Mutating an antibody Fv against Dictyostelium putative thioredoxin-5

The target, putative thioredoxin-5 (possibly one domain of it), whose residues carry no prefix: MYKEPKNESEYEAELKNAPVAVVYLTATWCGPCRAIAPVFTNISNAPENSKITFFKVDVDALKKLPVCESLQGVPTFIAYRNGEEQERFSGANKVALENMVKKLL

The starting Fv, numbered sequentially along its heavy (H:) and light (L:) chains: VH: EVQLQQSGTVLARPGTSVKMSCKASGYTFTRYWIHWVKQRPGQGLEWIGSIYPLLGTTNYKQKFKGKAKLTAVTSASTAYMEVNSLTNEDSAVYYCTRNDFLKKLSYWGQGTLVTVSA VL: DIQMTQTTSSLSASLGDRVTIGCRASQDIFGAVNWYQQKPDGAVRLLIYYADNLASGVPSRFSGSGSGTHFSLTISNLEQEDIGTYFCHQHLNDIHTFGSGTKLEIK

Backbone model:
């Protein structure tokens, strides 16, 4: 299951409290986002990934976040440990997403 | 104002290496990818790779893996590209460019001309 | 790596003409394509982003279209300043590809 924070303050608080997190930055108008969304959802529901906190962030809804203001595009996936960015990639890349998740386990 | 200032023309011998720079200003250097693009005389644009300065993460087009090395020095807001084992095929103009949202390559350096001759 | 093919390497047209430049991806890229103009002096300018969006400051006579694997750039009412080479650019993921370019000359 993934979290979908309603606002910037909620996102920042939830991320701060997540020892390990994957953030999926998306937009409703994004074709590649629609292609990867089922993969992200399935990974977030997988029991083996239960230690990871998954976030879905709509960049238009939370546009004031620093991560959204400098974003190079969507979809973008970012891995965090204790609030520290570990890795990011962009694009509808299933293999890269699976590998990112495995590294965090 | 976003600006990318590249280092000057290089005349090099075959078999040597060249390291060129791309100094960035007008934005938060660590938060944006820098891309490098090759153009041989009379030829098209060829994407080489990219670097994310915050983490030092790099991506390379397959043909440039082991040939080009991308680095960044965040305290100097400067990205570097080193091209090794130079041959005549490496004679080109090399551009650095910074993406904008939606991976728009909106900001381009002026280019660095590298000429490799015996 | 995703291949981007521009089969027309050069194109000659008259002022006022409408021209279309094509670009083909080796796989579906979901509209993750931008178009650039390189002037004869080497300066590169973004024209179209994400298949069909006009970049800021670009004349409306430029337009983009396409989906899946086929994309095109259309220039209506050609002007002398449109001389240059036009490149498509795929950016579906972190590995990018330019097409080989289409040189446009005005007769």
């Amino acid at each position: 299951m993934y979290k979908e924070p309603k606002n910037e303050s909620e996102y920042e608080a939830e991320l701060k409290n997540a020892p390990v997190a994957v953030v999926y930055l998306t937009a409703t108008w994004c074709g590649p986002c629609r292609a990867i969304a089922p993969v992200f959802t399935n990974i977030s529901n997988a029991p083996e990934n239960s230690k990871i906190t998954f976030f879905k962030v709509d960049v238009d809804a939370l546009k004031k976040l620093p991560v959204c203001e400098s974003l190079q595009g969507v979809p973008t996936f970012i891995a965090y440990r204790n609030g520290e960015e570990q890795e990011r990639f962009s694009g509808a890349n299933k293999v890269a997403l699976e590998n990112m998740v495995k590294k965090l386990l | 104002e976003v600006q990318l200032q590249q280092s000057g023309t290089v005349l090099a011998r075959p078999g040597t290496s060249v390291k060129m720079s791309c100094k960035a200003s007008g934005y938060t250097f660590t938060r944006y990818w820098i891309h490098w693009v090759k153009q041989r005389p009379g030829q098209g644009l060829e994407w080489i790779g990219s670097i994310y300065p915050l983490l030092g993460t790099t991506n390379y087009k397959q043909k440039f893996k082991g040939k080009a090395k991308l680095t960044a020095v965040t305290s100097a807001s400067t990205a570097y590209m080193e091209v090794n084992s130079l041959t005549n095929e490496d004679s080109a103009v090399y551009y650095c460019t910074r993406n904008d949202f939606l991976k728009k390559l909106s900001y381009w350096g002026q280019g660095t001309l590298v000429t490799v001759s015996a | 790596d995703i291949q981007m093919t521009q089969t027309t390497s050069s194109l000659s047209a008259s002022l006022g003409d409408r021209v279309t430049i094509g670009c083909r991806a080796s796989q579906d890229i979901f509209g993750a394509v931008n178009w650039y103009q390189q002037k004869p002096d080497g300066a590169v300018r973004l024209l179209i982003y994400y298949a069909d969006n006009l970049a800021s400051g670009v004349p409306s006579r430029f337009s983009g279209s396409g989906s899946g694997t086929h994309f095109s750039l259309t220039i209506s009412n050609l002007e002398q300043e449109d001389i240059g080479t036009y490149f498509c650019h795929q950016h579906l993921n972190d590995i990018h590809t330019f097409g080989s370019g289409t040189k446009l000359e005005i007769k």

Every structure here, and every verdict on whether binding rises, falls or holds, is computed rather than measured.

Variant 1. H:Phe101 in CDR-H3 lies against Trp29, Leu71 and Gly73. In CDR-L1, L:Phe30 meets Pro32 and Ala35; in CDR-L3, L:Leu92 meets Pro32 and L:Asp94 hydrogen-bonds to Ser90. Would ordering H:p.Phe101Tyr/L:p.Phe30Ile/L:p.Leu92Tyr/L:p.Asp94Val give you a better binder? Prediction: no, a far worse one, and the starting design remains the incumbent, or best so far. No reliable complex emerges. Valine cannot make aspartate's side-chain hydrogen bonds, but any of the mutations could be responsible.

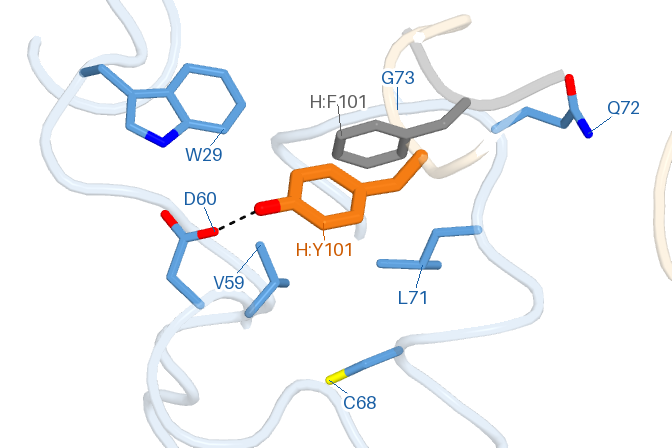
H:p.Phe101Tyr amid target residues including Trp29, Leu71 and Gly73, with the old side chain gray, the new one orange and the target blue. The close-ups each come from a single predicted structure, whose polar contacts are dashed; some don't hold up in repeat predictions, and the text doesn't count them.

Variant 2. H:Asp100 in CDR-H3 only grazes Gln72. After H:p.Asp100Val, does the Fv bind more or less avidly? Prediction: more avidly, it seems, making this the incumbent. The valine just brushes Glu69 and Leu71, but its surroundings change: H:His35 gains a hydrogen bond to Gln72 and H:Phe101 a backbone bond to Leu71, while H:Lys103 loses its bonds to Gln72 and Ser90. Removing a negative charge near Glu69 may let the loop settle more favorably.

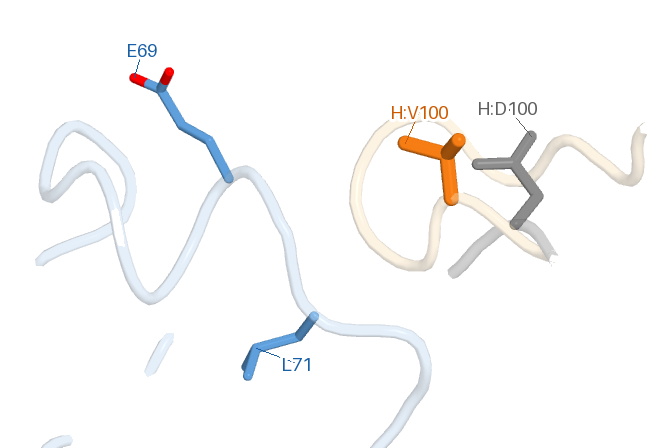
H:p.Asp100Val beside Glu69 and Leu71.

Variant 3. H:Tyr52 in CDR-H2 both rests on and hydrogen-bonds to Glu85 and Arg88, on a target strand. L:Phe30 covers Gly31, Pro32 and Ala35, on a helix. Does binding rise after H:p.Tyr52Lys/L:p.Phe30Tyr? Prediction: no, it falls steeply, and the incumbent stays. The Fv cannot be placed with confidence. Lysine might suit Glu85, but it lacks the ring and could repel Arg88; the light-chain mutation may also contribute.

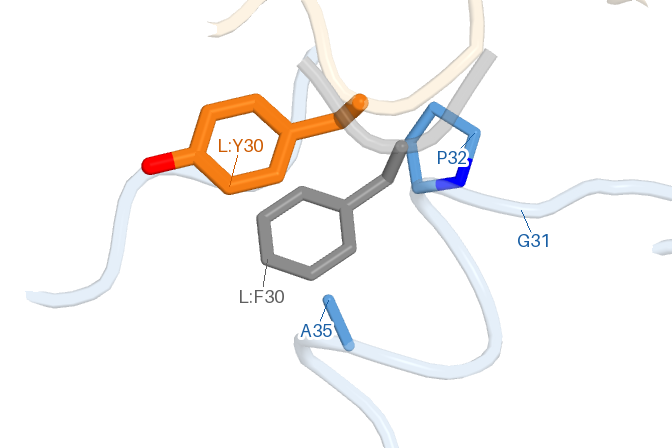
L:p.Phe30Tyr beside Gly31, Pro32 and Ala35.

Variant 4. H:Lys104 in CDR-H3 has no lasting contact with the target. If the incumbent acquired H:p.Lys104Asn, which way would binding move? Prediction: probably nowhere, so the mutation is set aside. The asparagine hydrogen-bonds to the Gln72 backbone, and H:Tyr32 and H:Phe101 reach Glu69. However, H:Phe101 gives up Trp29, Gln72 and its backbone bond to Leu71. Gains and losses appear to cancel.

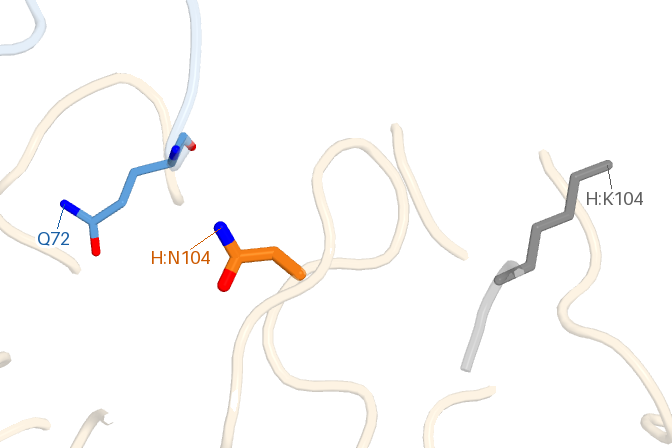
H:p.Lys104Asn near Gln72, with the old binder overlaid on the new pose.

Variant 5. H:Tyr32 in CDR-H1 leans on helical Ser70, while H:Lys104 still has no steady partner. Would ordering H:p.Tyr32Phe/H:p.Lys104Asn give you a better binder? Prediction: yes, and both mutations are carried forward. H:Phe32 spans Glu69 and Ser70, H:Asn104 skims Gln72, and H:Trp33 reaches Arg88. Since the asparagine alone was neutral, the phenylalanine probably makes the difference, at least in this pairing. Without a hydroxyl, the ring may sit more easily against the helix.

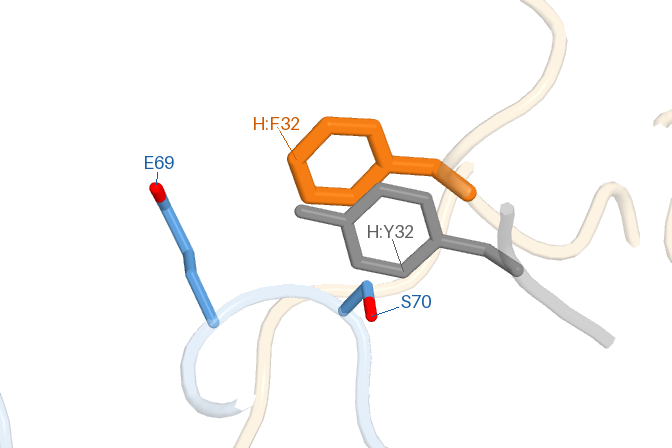
H:p.Tyr32Phe beside Glu69 and Ser70.

Variant 6. H:Tyr52 holds Glu85 and Arg88, L:Phe30 covers Gly31 and Pro32, L:Leu92 grazes Pro32, and L:Asp94 hydrogen-bonds to Gln72 and the Ser90 backbone. After H:p.Tyr52Gly/L:p.Phe30Leu/L:p.Leu92Gly/L:p.Asp94Ser, is binding more or less avid? Prediction: much less avid, it seems, and the variant is dropped. No dependable pose is found. Every replacement is smaller, which plausibly strips too much surface from several patches at once.

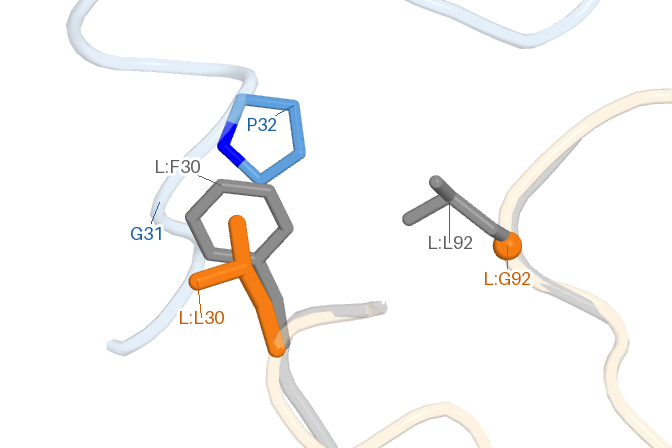
L:p.Phe30Leu/L:p.Leu92Gly near Gly31 and Pro32, with the variant overlaid on the earlier design's pose.

Variant 7. H:Phe32 contacts Glu69 and Ser70. In CDR-H2, H:Tyr52 holds Glu85 and Arg88, and H:Leu55 lies along Glu85, Gln86 and Glu87. L:Asn93 in CDR-L3 brushes Ser90 and Gly91. Does binding rise after H:p.Phe32Leu/H:p.Tyr52Leu/H:p.Leu55Arg/L:p.Asn93Gly? Prediction: no, it falls sharply, leaving the incumbent in place. The placement is again uncertain. Arginine looks suited to the glutamates, but any benefit may be swamped by losing two rings and the tyrosine's hydrogen bonds.

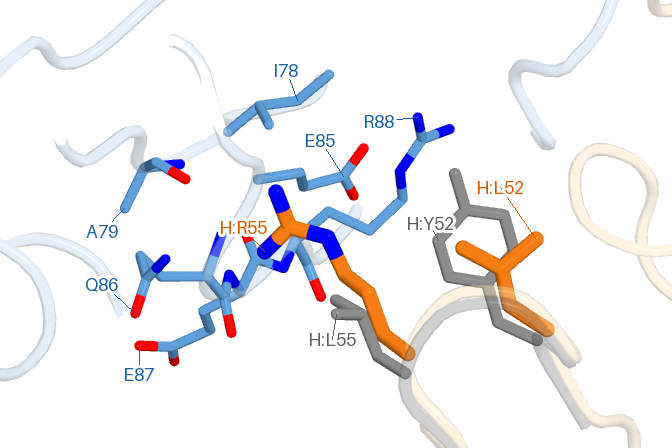
H:p.Tyr52Leu/H:p.Leu55Arg near Glu85 through Arg88, with the variant overlaid on the earlier design's pose.

Variant 8. H:Tyr52 has the same partners, and L:His96 in CDR-L3 makes only glancing contact with Gln72. If the incumbent acquired H:p.Tyr52Asn/L:p.His96Ser, which way would binding move? Prediction: far downward, most likely, so neither is kept. No trustworthy complex forms. Asparagine can hydrogen-bond but lacks tyrosine's reach and flat face. Lysine, glycine, leucine and asparagine here all accompany the same collapse, which implicates H:Tyr52, although it is never mutated alone.

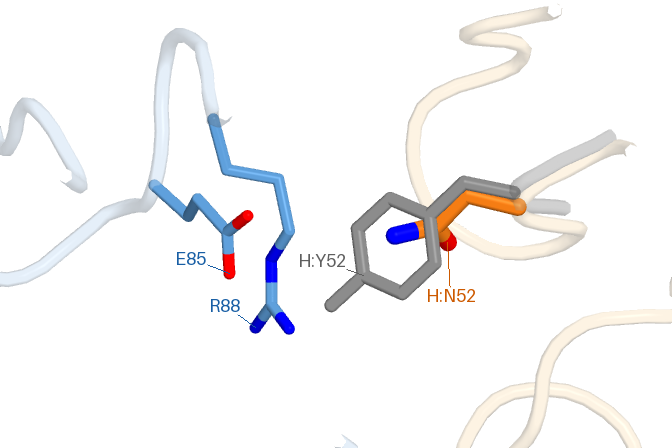
H:p.Tyr52Asn near Glu85 and Arg88, with the variant overlaid on the earlier design's pose.

Variant 9. H:Arg31 in CDR-H1 grazes Pro66 and Ser70. In CDR-H3, H:Asn99 hydrogen-bonds to the Leu71 backbone and H:Leu102 rests on Trp29. L:Phe30 covers Gly31 and Pro32. Would ordering H:p.Arg31Lys/H:p.Asn99Met/H:p.Leu102Arg/L:p.Phe30Leu give you a better binder? Prediction: yes, and it becomes the incumbent. H:Arg102 keeps Trp29 and adds a salt bridge to Asp60, while H:Lys31 and H:Met99 touch the target only lightly. L:Leu30 retains Pro32, which L:Tyr50 now also contacts, and framework residue L:Tyr49 reaches Trp29. Arginine's long stem and charged tip plausibly suit this spot, though no mutation can be credited individually.

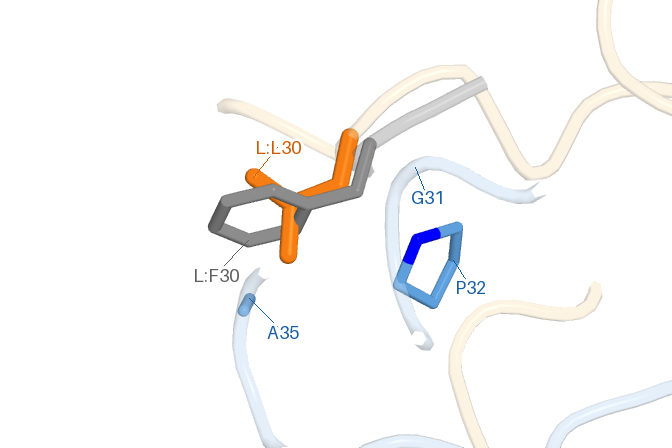
L:p.Phe30Leu near Gly31, Pro32 and Ala35, with the old binder overlaid on the new pose.

Variant 10. H:Lys31 skims Ser70, Glu85 and Arg88, and H:Trp33 in CDR-H1 lies on Gln72. H:Arg102 engages Trp29 and Asp60, while L:His96 has no steady partner. After H:p.Lys31Arg/H:p.Trp33Tyr/H:p.Arg102Leu/L:p.His96Gln, is binding more or less avid? Prediction: less avid, it seems, and the incumbent stands. H:Arg31 hydrogen-bonds to the Pro66 backbone, H:Tyr33 meets Gln72 and Arg88, and L:Gln96 brushes Gln72. H:Leu102 keeps Trp29 but cannot pair with Asp60. The result fits a useful salt bridge without isolating it.

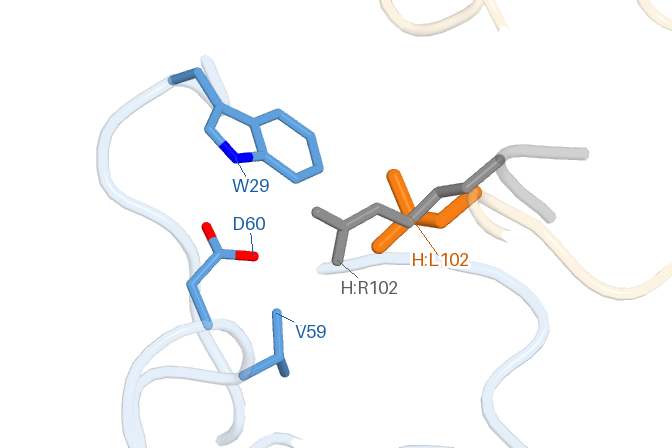
H:p.Arg102Leu beside Trp29, Val59 and Asp60.

Variant 11. H:Leu55 runs along the strand from Glu85 to Glu87. Does binding rise after H:p.Leu55Ile? Prediction: no, it falls, so leucine stays. Isoleucine touches the same residues, and the contacts therefore offer no explanation. Branching closer to the backbone may fit less comfortably.

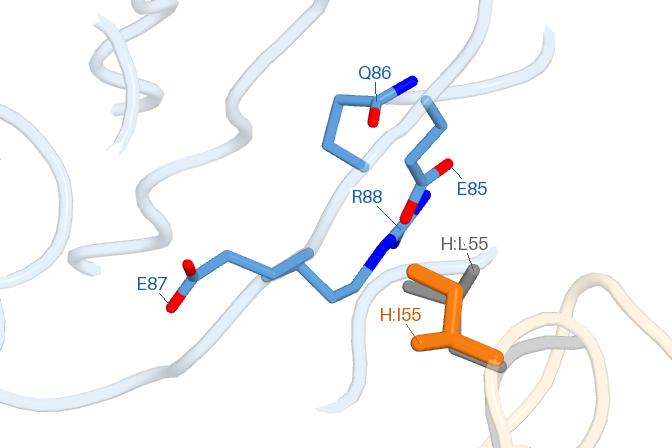
H:p.Leu55Ile beside Glu85 through Arg88.

Variant 12. H:Lys31 touches the target lightly, H:Phe32 rests on Ser70, and L:Ala32 in CDR-L1 grazes Pro32. L:Tyr50 in CDR-L2 nestles against Trp29, Pro32 and Val74, hydrogen-bonding to the Val74 backbone. If the incumbent acquired H:p.Lys31His/H:p.Phe32Leu/L:p.Ala32Leu/L:p.Tyr50Glu, which way would binding move? Prediction: steeply downward, most likely, and nothing is kept. The Fv shifts. The mutated heavy-chain residues still reach Ser70, but neither L:Leu32 nor L:Glu50 holds a contact, and L:Leu30 and L:Tyr49 let go too. A carboxylate probably suits this nonpolar patch poorly, though the other mutations may share the blame.

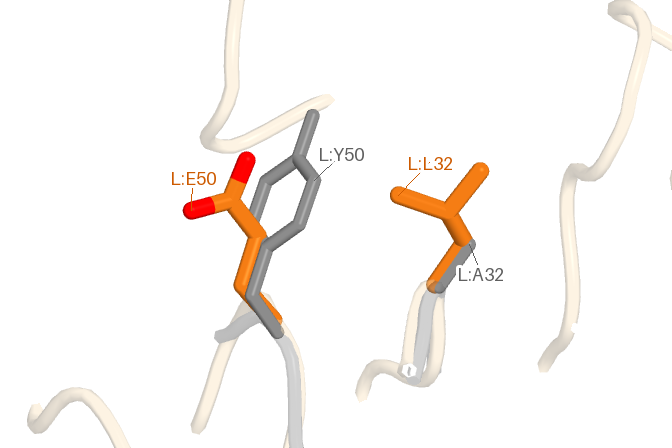
L:p.Ala32Leu/L:p.Tyr50Glu, with the old binder overlaid on the new pose.

Variant 13. L:Leu30 sits on Pro32, and L:Tyr50 engages Trp29, Pro32 and Val74. Would ordering L:p.Leu30Ile/L:p.Tyr50Phe give you a better binder? Prediction: no, a far worse one, which is discarded. L:Ile30 preserves its contact, but L:Phe50 keeps only Trp29. The hydroxyl's bond to the Val74 backbone may be what seats the ring, although an effect of the isoleucine cannot be excluded.

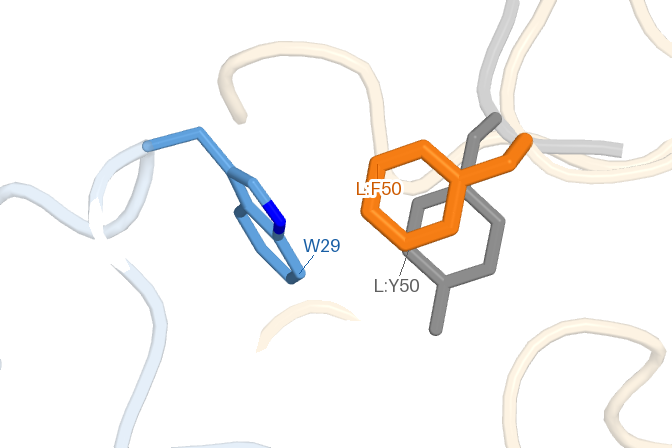
L:p.Tyr50Phe near Trp29, with the old binder overlaid on the new pose.

Variant 14. L:Tyr50 starts with the same packing and hydrogen bond. After L:p.Tyr50Lys alone, is binding more or less avid? Prediction: much less avid, it seems, so tyrosine is retained. Lysine finds no stable partner and the pose moves. H:Arg102 gains a bond to the Val59 backbone, but L:Leu30 and L:Leu92 leave Pro32, and L:Tyr49 leaves Trp29. This single mutation suggests that the tyrosine anchors its light-chain neighbors too.

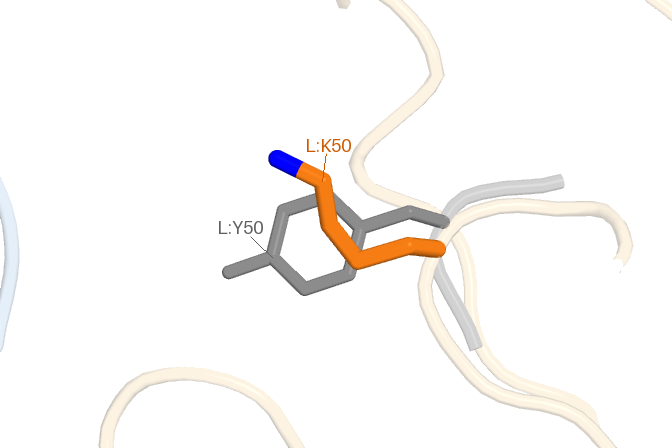
L:p.Tyr50Lys, with the old binder overlaid on the new pose.

Variant 15. Alongside L:Tyr50 on its patch, L:Leu92 presses on Pro32 and shares a backbone hydrogen bond with Ala92. Does binding rise after L:p.Tyr50Arg/L:p.Leu92Phe? Prediction: no, it falls sharply, and the incumbent holds. The Fv is displaced, neither new side chain keeps a contact, and H:Phe101 and L:Tyr49 lose Trp29. Losing the tyrosine could be enough to explain this, so the phenylalanine's own effect is unclear.

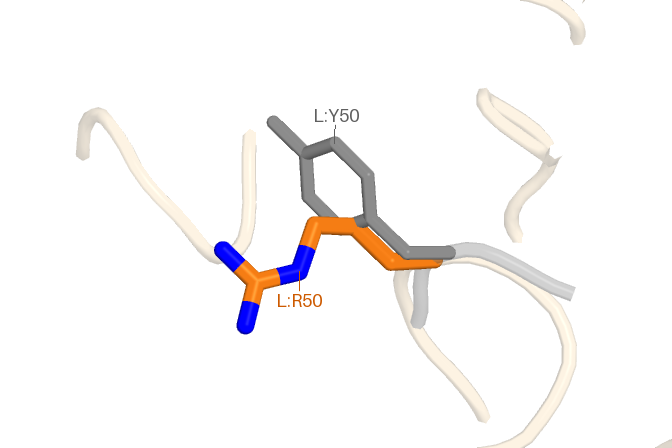
L:p.Tyr50Arg, with the old binder overlaid on the new pose.

The overall best is variant 9, which has a confidently modelled interface and is predicted to bind far better than the start. It carries H:p.Arg31Lys/H:p.Tyr32Phe/H:p.Asn99Met/H:p.Asp100Val/H:p.Leu102Arg/H:p.Lys104Asn/L:p.Phe30Leu.

Its sequence: VH: EVQLQQSGTVLARPGTSVKMSCKASGYTFTKFWIHWVKQRPGQGLEWIGSIYPLLGTTNYKQKFKGKAKLTAVTSASTAYMEVNSLTNEDSAVYYCTRMVFRKNLSYWGQGTLVTVSA VL: DIQMTQTTSSLSASLGDRVTIGCRASQDILGAVNWYQQKPDGAVRLLIYYADNLASGVPSRFSGSGSGTHFSLTISNLEQEDIGTYFCHQHLNDIHTFGSGTKLEIK

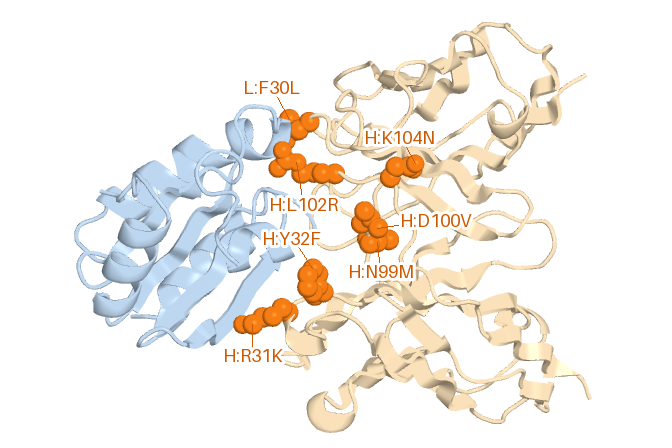
The whole final complex, with the target pale blue, the binder pale orange and side chains that differ from the start as orange spheres.

For this target, the predictions favor two tyrosines that both pack and hydrogen-bond: L:Tyr50 at Trp29, Pro32 and Val74, and, on less direct evidence, H:Tyr52 at Glu85 and Arg88. Between them, the loop around Gln72 takes the rings of H:Trp33 and H:Phe101 and a hydrogen bond from H:His35. Near the Glu69–Ser70 helix, the predictions prefer uncharged H:Val100 to aspartate and, probably, H:Phe32 to tyrosine. The best design also offers H:Arg102 to Trp29 and Asp60, nonpolar L:Leu30 and L:Leu92 to Pro32, and L:Asp94 to the Ser90 backbone. The predictions weigh against replacing either tyrosine, especially by putting a charge at L:50, and against assuming that a similar side chain is interchangeable: even isoleucine for H:Leu55 lowers the computed binding.